Researcher: The binder covers a mostly helical surface on a DUF6455 domain-containing protein from Paracoccaceae, where nonpolar side chains lie among threonines and charged residues.

The target sequence is: MGLLTRLNHHTDLITRMASTVNADFTTAMVDRRMSGQELRNAVFACVGCEGGARCPDWLEAHSAGAEDTPAYCRNRDLLQRLRD

The starting minibinder, 66 residues long, is: DEYYEFLLEVGEKYGPKAFILAVVLIEMIKDEAERKGASPEKQREIFEKAKKKFKEIMEKMKEENN

Predicted complex (target, then binder):
């Protein structure tokens, strides 16, 4: 499995997670509330997440939205900071 | 700022997922070029090639999804 494939997959997961908890990485970057390095690190943290197999099921179960990520999400604190 | 202008173009044309992927890939390329001690002129050349390649990949992915 190539690095681009893993990055694409986890970028999709983190984008869906952000949407689920009402956060938006694009807006945060434009507003300079988040750096490009922070976003890269967030995606890599998602790539290394041991809960990655459970994440798609959680996202589908919470498609209407959620107040917080699952407890295992390594980007929980970041996403809570970006919720507005 | 060519970095932000490119990212905004990507987000508008290909969506927020593509925006995030572009950020990740460009940040990786910038870090590697700096680590290797590339001159500012060489870093700009690498950046321009990366932008062109990324757009090619995005267009190819759109074709595969149709």
């Amino acid at each position: 499995m190539g690095l681009l494939t893993r990055l694409n997959h986890h970028t999709d997961l983190i984008t869906r997670m952000a949407s689920t908890v009402n956060a938006d990485f694009t807006t945060a970057m434009v507003d300079r509330r988040m750096s490009g390095q922070e976003l890269r690190n967030a995606v890599f943290a998602c790539v290394g997440c041991e809960g990655g197999a459970r994440c798609p099921d959680w996202l589908e179960a919470h498609s209407a939205g959620a107040e917080d990520t699952p407890a295992y999400c390594r980007n929980r604190d970041l996403l809570q900071r970006l919720r507005d | 700022d060519e970095y932000y202008e490119f990212l905004l173009e990507v987000g508008e044309k290909y969506g927020p997922k593509a925006f995030i992927l572009a950020v990740v890939l460009i940040e990786m390329i910038k870090d590697e070029a700096e680590r290797k001690g590339a001159s500012p002129e060489k870093q700009r050349e690498i950046f321009e090639k990366a932008k062109k390649k990324f757009k090619e990949i995005m267009e190819k992915m759109k074709e595969e999804n149709n």

How should I read the comparisons?

Modeller: All structures and binding effects here are computed, and would need confirming by experiment. Each design mutates the binder and is compared with the reference, meaning the best design so far.

Researcher: How does the design with Y4→M and L21→I fare against the starting binder?

Modeller: It is predicted to fare about equally, so neither mutation is kept. In binder helix 1, Y4 rests against target R32, whereas methionine only grazes target M29 and V30. In helix 2, position 21 trades target L4 and L7 for T11. The contacts shift without a clear benefit.

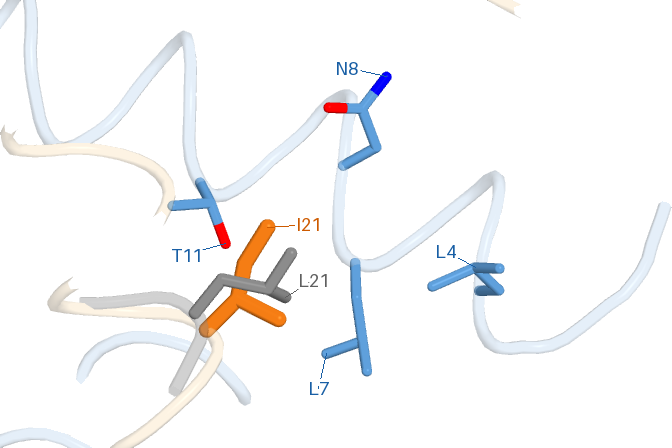
L21→I near target L4, L7, N8 and T11, with the old side chain gray, the new one orange and target residues blue. In every panel, a dashed line is a polar contact in that particular model; the description keeps to bonds found in a majority of the models.

Researcher: Does the design with V24→T and K62→L outperform the reference?

Modeller: No, they are predicted to perform alike, and the reference stays. Threonine resembles valine in shape but carries a hydroxyl. At binder position 24 it keeps target L7 and V43 while losing R40. Position 62, in helix 3, has no lasting target contact either way.

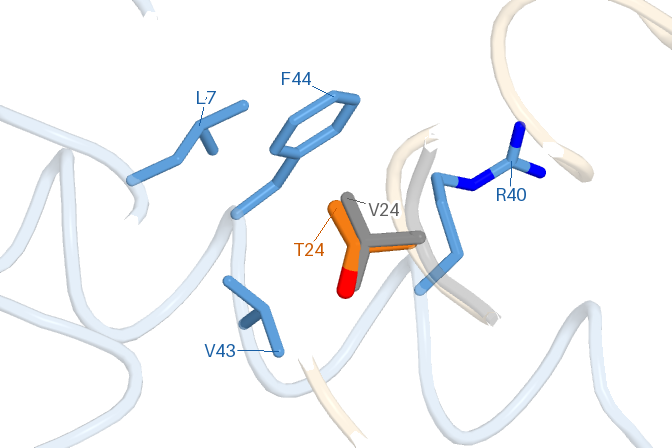
V24→T beside target L7, R40, V43 and F44.

Researcher: What happens to affinity with G11→K and I20→V?

Modeller: Predicted affinity rises, and this becomes the reference. Lysine gives binder helix 1 a side chain that reaches target T26. The smaller valine retains isoleucine's contacts with target T11, F25 and L39, while binder P16 and L21 pick up target T15 and T11, respectively. Helix 2 may sit more snugly, but either mutation could be responsible.

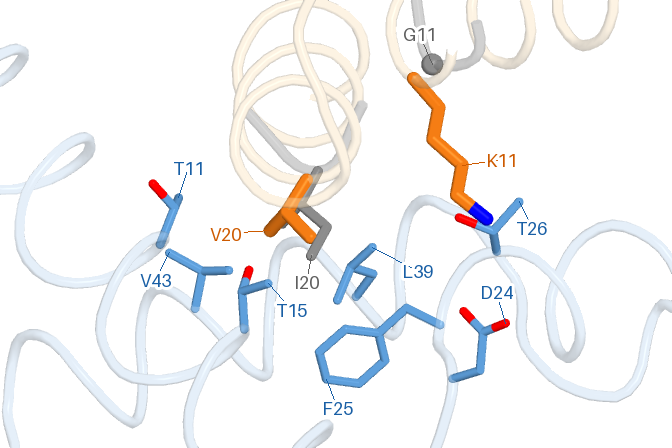
I20→V and G11→K with target T11, F25, T26 and L39.

Researcher: What happens to binding with V20→L and L21→N?

Modeller: It is expected to go down, so both are dropped. Leucine extends to target V43. Asparagine hydrogen-bonds to target N8 and T11 but gives up L7, and binder E27 loses target Q37. The new bonds may not repay the cost of stripping water from an amide.

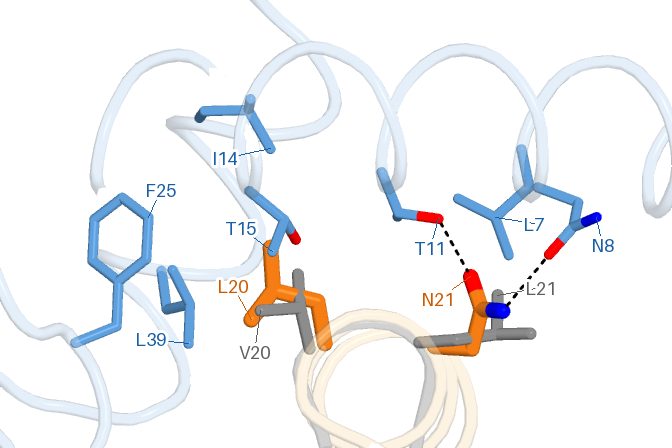
V20→L and L21→N among target L7, N8, T11, F25 and L39.

Researcher: Could F19→Q, V23→I and E27→T give a tighter hold?

Modeller: No, the modelled hold is looser, and the reference stands. Binder F19 lays its ring against target T26 and M29, while glutamine offers just a hydrogen bond to T26. Isoleucine preserves position 23's contacts, but threonine scarcely reaches target G36, Q37 and R40, which glutamate covers. Lost packing is a plausible cause.

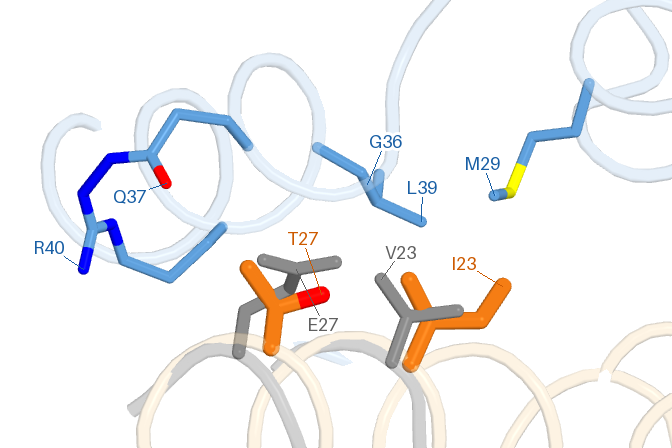
V23→I and E27→T facing target M29, G36, Q37, L39 and R40.

Researcher: After K11→E, I57→V and E59→D, does the binder attach better?

Modeller: No, it is predicted to attach about as before, so none carries forward. Glutamate lies against target T26 as lysine does, suggesting that charge matters little there. In helix 3, the shorter valine loses target L4, and position 59 stays off the interface.

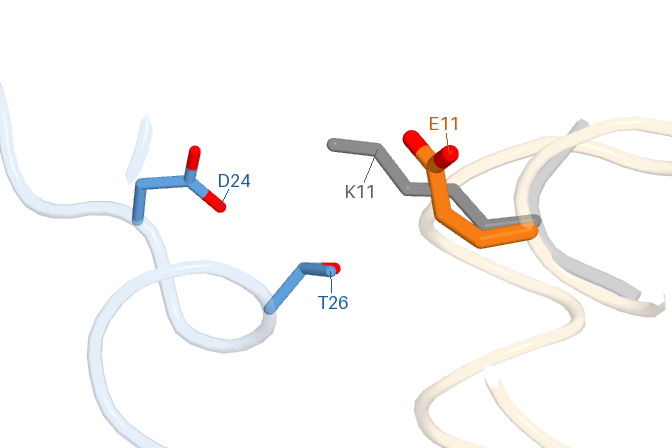
K11→E beside target D24 and T26.

Researcher: How does the design with I57→L and M61→S fare?

Modeller: About equally in the predictions, leaving the reference unchanged. Leucine maintains isoleucine's nonpolar contact with target L4, and serine gives up only methionine's faint touch on target N8. Binder F19 also meets target F25, without evident advantage.

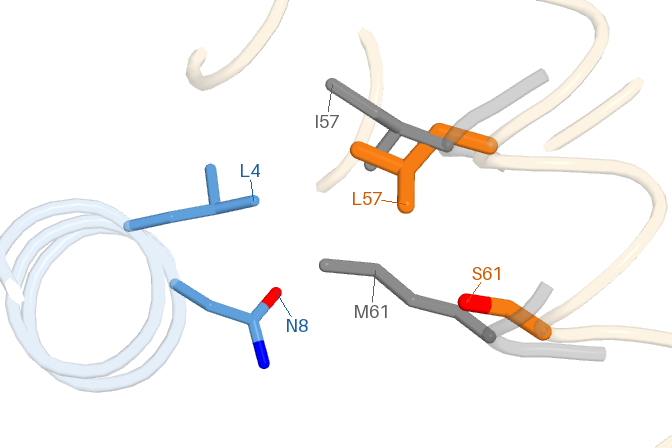
I57→L and M61→S near target L4 and N8.

Researcher: Does the design with Y3→F, Y4→M and E63→K outperform the reference?

Modeller: Yes, it is predicted to outperform it, and all three carry forward. Binder position 3 loses its glancing contacts with target M29 and G36. Position 4 keeps target M29 but loses its packing and hydrogen bond with R32, and position 63 has no steady contact. These contacts don't explain the gain.

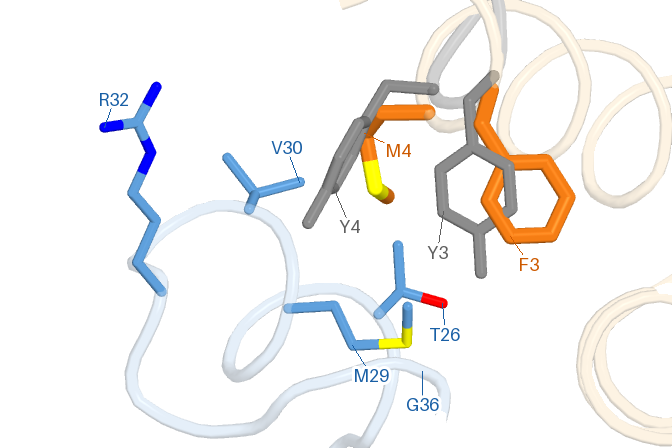
Y4→M and Y3→F near target M29, V30, R32 and G36.

Researcher: What happens to affinity with V20→T, V24→T and K49→E?

Modeller: Computed affinity holds steady, so the reference remains. Binder T20 loses target F25 but hydrogen-bonds to T15, perhaps compensating. Binder T24 keeps target L7 and V43 while releasing R40 and F44, and binder K11 loses its hydrogen bond to target T26. Position 49 lies outside the interface.

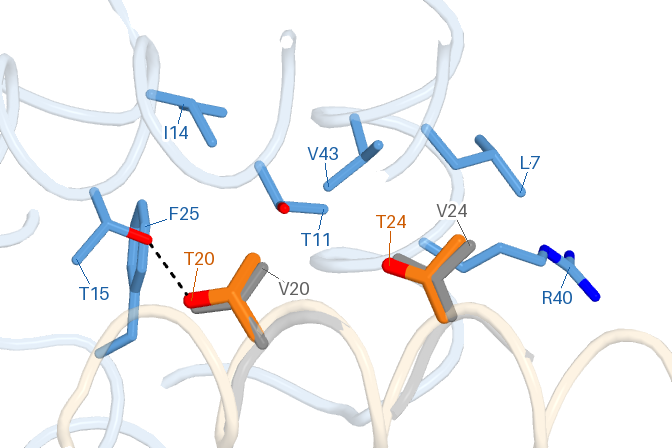
V20→T and V24→T among target L7, T11, T15, F25 and V43.

Researcher: What happens to binding with L8→V, V23→Y and D31→Y?

Modeller: It is predicted to go down, and none is kept. The bulky tyrosine at 23 hydrogen-bonds to the backbone of target G36 but loses M29. The one at 31 removes a salt bridge to target R40, while position 8 remains marginal. Either tyrosine could account for the decline.

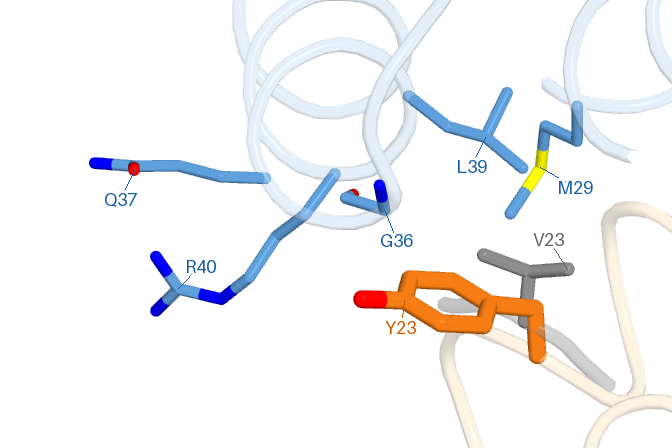
V23→Y facing target M29, G36, L39 and R40.

Researcher: Could F19→W and E27→D tighten the hold?

Modeller: No, the predicted hold is far looser, so both are discarded. Tryptophan keeps target F25, T26 and M29 and adds L39. Aspartate forms a salt bridge with target R40 but loses glutamate's packing along G36, Q37 and R40. The larger ring may fit awkwardly, or the shorter acid may cover too little.

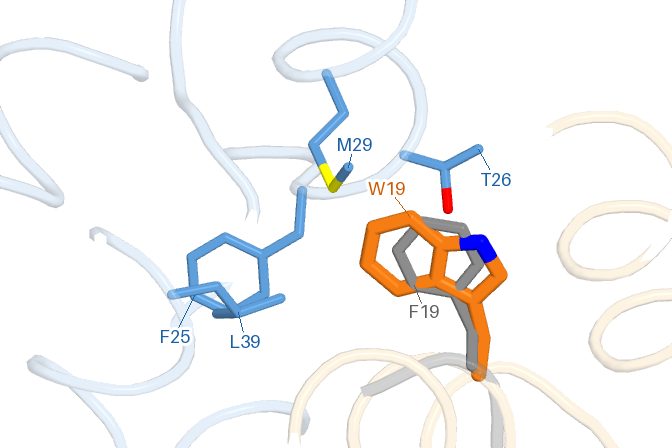
F19→W against target F25, T26, M29 and L39.

Researcher: After V20→D and V23→M, does the binder attach better?

Modeller: No, it is predicted to attach far less well, and the reference stays. The binder cannot be placed reliably, so its new contacts are unknown. The valines cover a largely nonpolar patch including target F25, M29 and L39. Burying aspartate's charge there would probably be costly, though methionine's length may contribute.

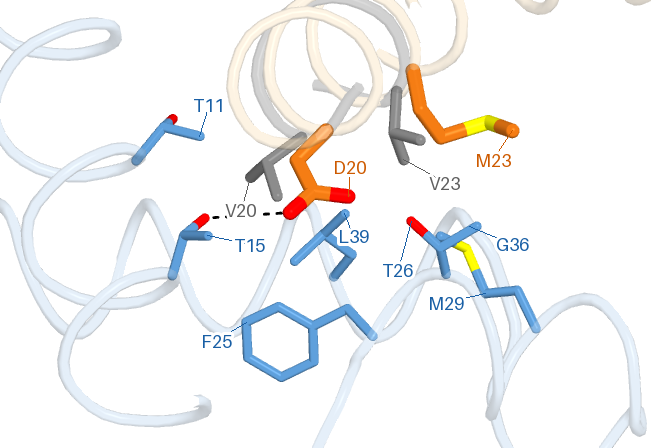
V20→D and V23→M with target T11, F25, M29, G36 and L39.

Researcher: How does the design with K11→H and E27→S fare?

Modeller: It is computed to fare about equally and isn't adopted. Histidine still leans on target T26, without lysine's hydrogen bond. Serine replaces glutamate's packing with hydrogen bonding to target R40, including through the backbone. That suggests binder position 27 can manage without a negative charge.

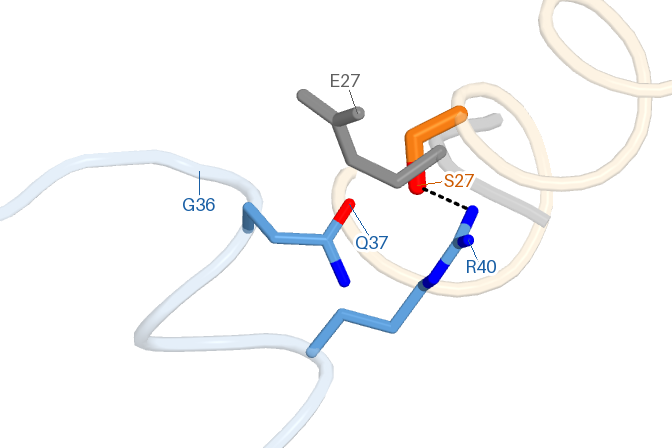
E27→S beside target G36, Q37 and R40.

Researcher: Does the design with V24→T and A33→L outperform the reference?

Modeller: Yes, in the predictions it does, and it becomes the reference. Threonine keeps target L7 and V43 but loses R40 and F44, while binder M28 gains target L7. Position 33 makes no lasting target contact. Earlier designs containing V24→T come out level, so leucine might help indirectly, but nothing isolates it.

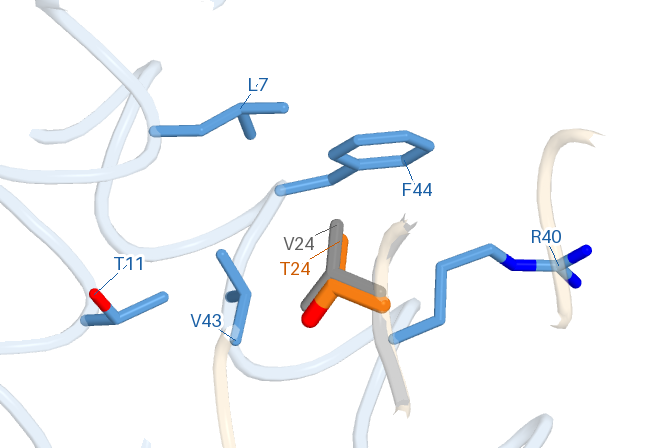
V24→T among target L7, T11, R40, V43 and F44.

Researcher: What happens to affinity with P16→Q and F19→T?

Modeller: Predicted affinity falls, so neither stays. Glutamine keeps proline's contact with target T15 and adds hydrogen bonds to target D24 and T26. Threonine, however, only brushes T26 and loses target M29. The added polar bonds apparently cannot replace the ring's broad surface, though removing proline could also matter.

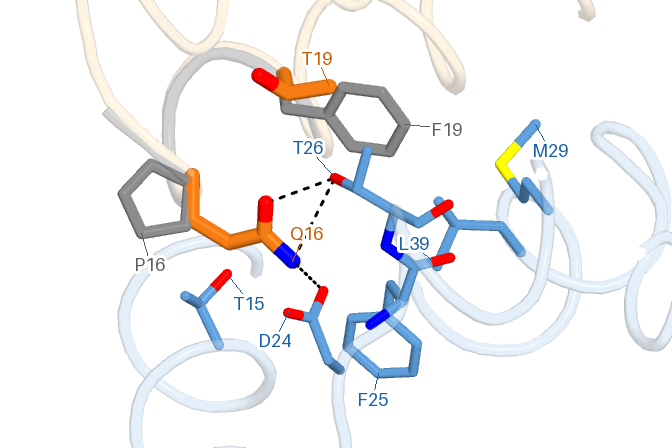
P16→Q and F19→T near target T15, D24, T26 and M29.

Researcher: What happens to binding with K11→A and V20→L?

Modeller: It is expected to drop sharply, and the reference stands. Alanine hardly reaches target T26, while leucine meets target T11, F25 and L39 just as valine does. Both designs with leucine at 20 lose ground, hinting at a shape mismatch, but each has another mutation that removes packing.

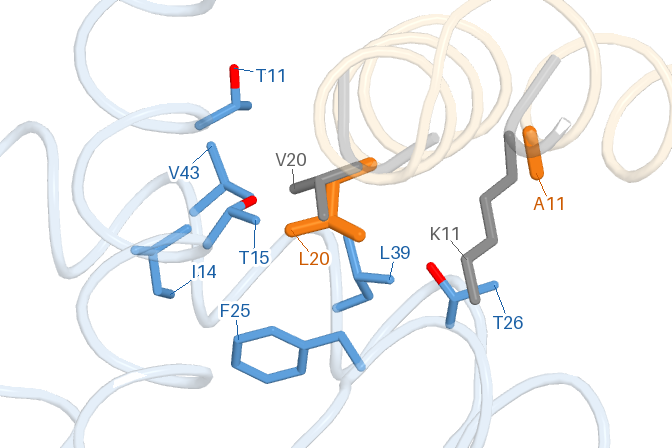
V20→L and K11→A with target T11, F25, T26 and L39.

Researcher: Could K17→G, F19→N and E27→D give a tighter hold?

Modeller: No, the modelled hold is much looser, so all are dropped. Glycine loses lysine's contact with target D12 and may weaken helix 2. Asparagine swaps the ring's packing for a hydrogen bond to target T26. Aspartate retains target G36 and Q37 and forms a salt bridge with R40, so the visible losses lie mainly at binder positions 17 and 19.

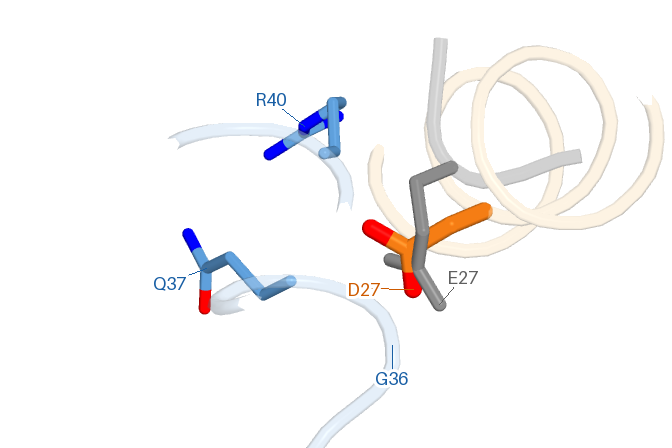
E27→D facing target G36, Q37 and R40.

Researcher: After D1→N and I57→L, does the binder attach better?

Modeller: Yes, it is predicted to attach better, making this the reference. Leucine reaches target L4, which isoleucine in the preceding reference does not steadily touch. Asparagine, at the binder's tip, skims target M29, and binder T24 loses target L7. The added nonpolar contact may help, although I57→L with M61→S brings no gain earlier, when isoleucine already meets L4.

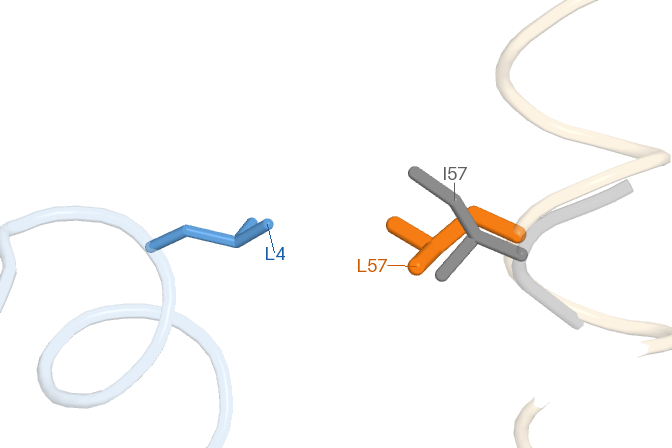
I57→L beside target L4.

Researcher: How does the design with F19→I and E27→D fare?

Modeller: Far worse in the predictions, so neither is kept. Isoleucine retains target T26 but loses M29, as does binder M4. Aspartate trades glutamate's packing for a salt bridge to target R40. Every design with E27→D also replaces binder F19, so their effects cannot be separated.

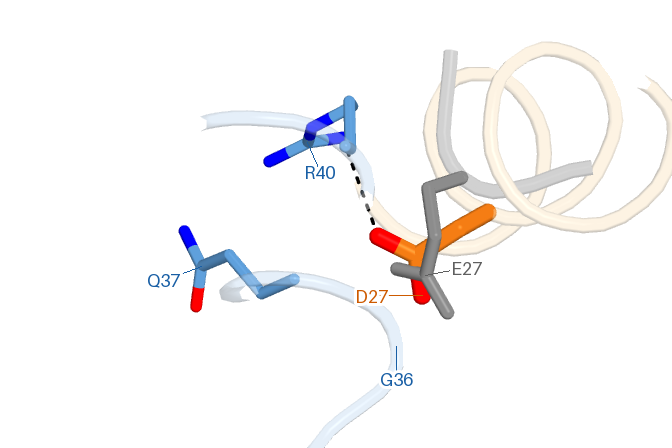
E27→D near target G36, Q37 and R40.

Researcher: Which design is best overall?

Modeller: The one carrying D1→N, Y3→F, Y4→M, G11→K, I20→V, V24→T, A33→L, I57→L and E63→K. It is predicted to bind far better than the start, and its interface is modelled with confidence.

Its sequence is: NEFMEFLLEVKEKYGPKAFVLAVTLIEMIKDELERKGASPEKQREIFEKAKKKFKELMEKMKKENN

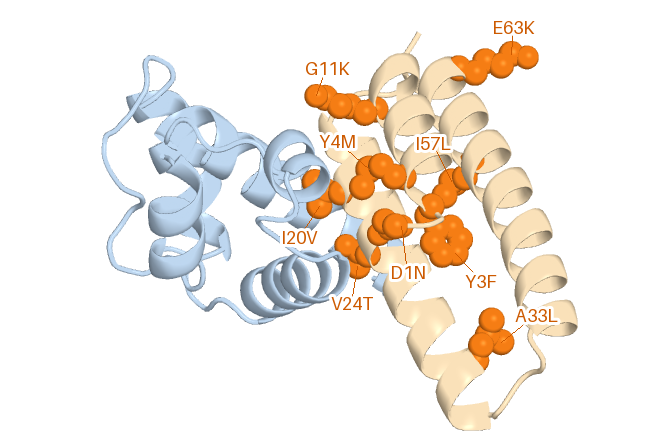
The whole final complex, with the target pale blue, the binder pale orange and side chains that differ from the start as orange spheres.

Researcher: What does this target want from a binder?

Modeller: The predictions favor a largely nonpolar face on binder helix 2. Phenylalanine at 19 covers target T26 and M29, and compact valines at 20 and 23 share target L39. Binder L21 and M28 meet target L7, with M28 also reaching F44. A small branched residue at 24, threonine or valine, suits target V43.

Around that face, they favor complementary charges: binder K17 with target D12, and binder D31 with target R40. Glutamate at 27 lies along target G36, Q37 and R40, though serine appears tolerated. The flanking helices contribute side chains long enough to reach across, with binder M4, K11 and L57 meeting target M29, T26 and L4, respectively.

Because the mutations come in groups, the cautions are inferences. The predictions disfavor designs that replace binder F19, or that put leucine or aspartate at 20, asparagine at 21, tyrosine at 23 and 31, or aspartate at 27. They generally favor preserving the close nonpolar fit at the centre over trading it for extra hydrogen bonds.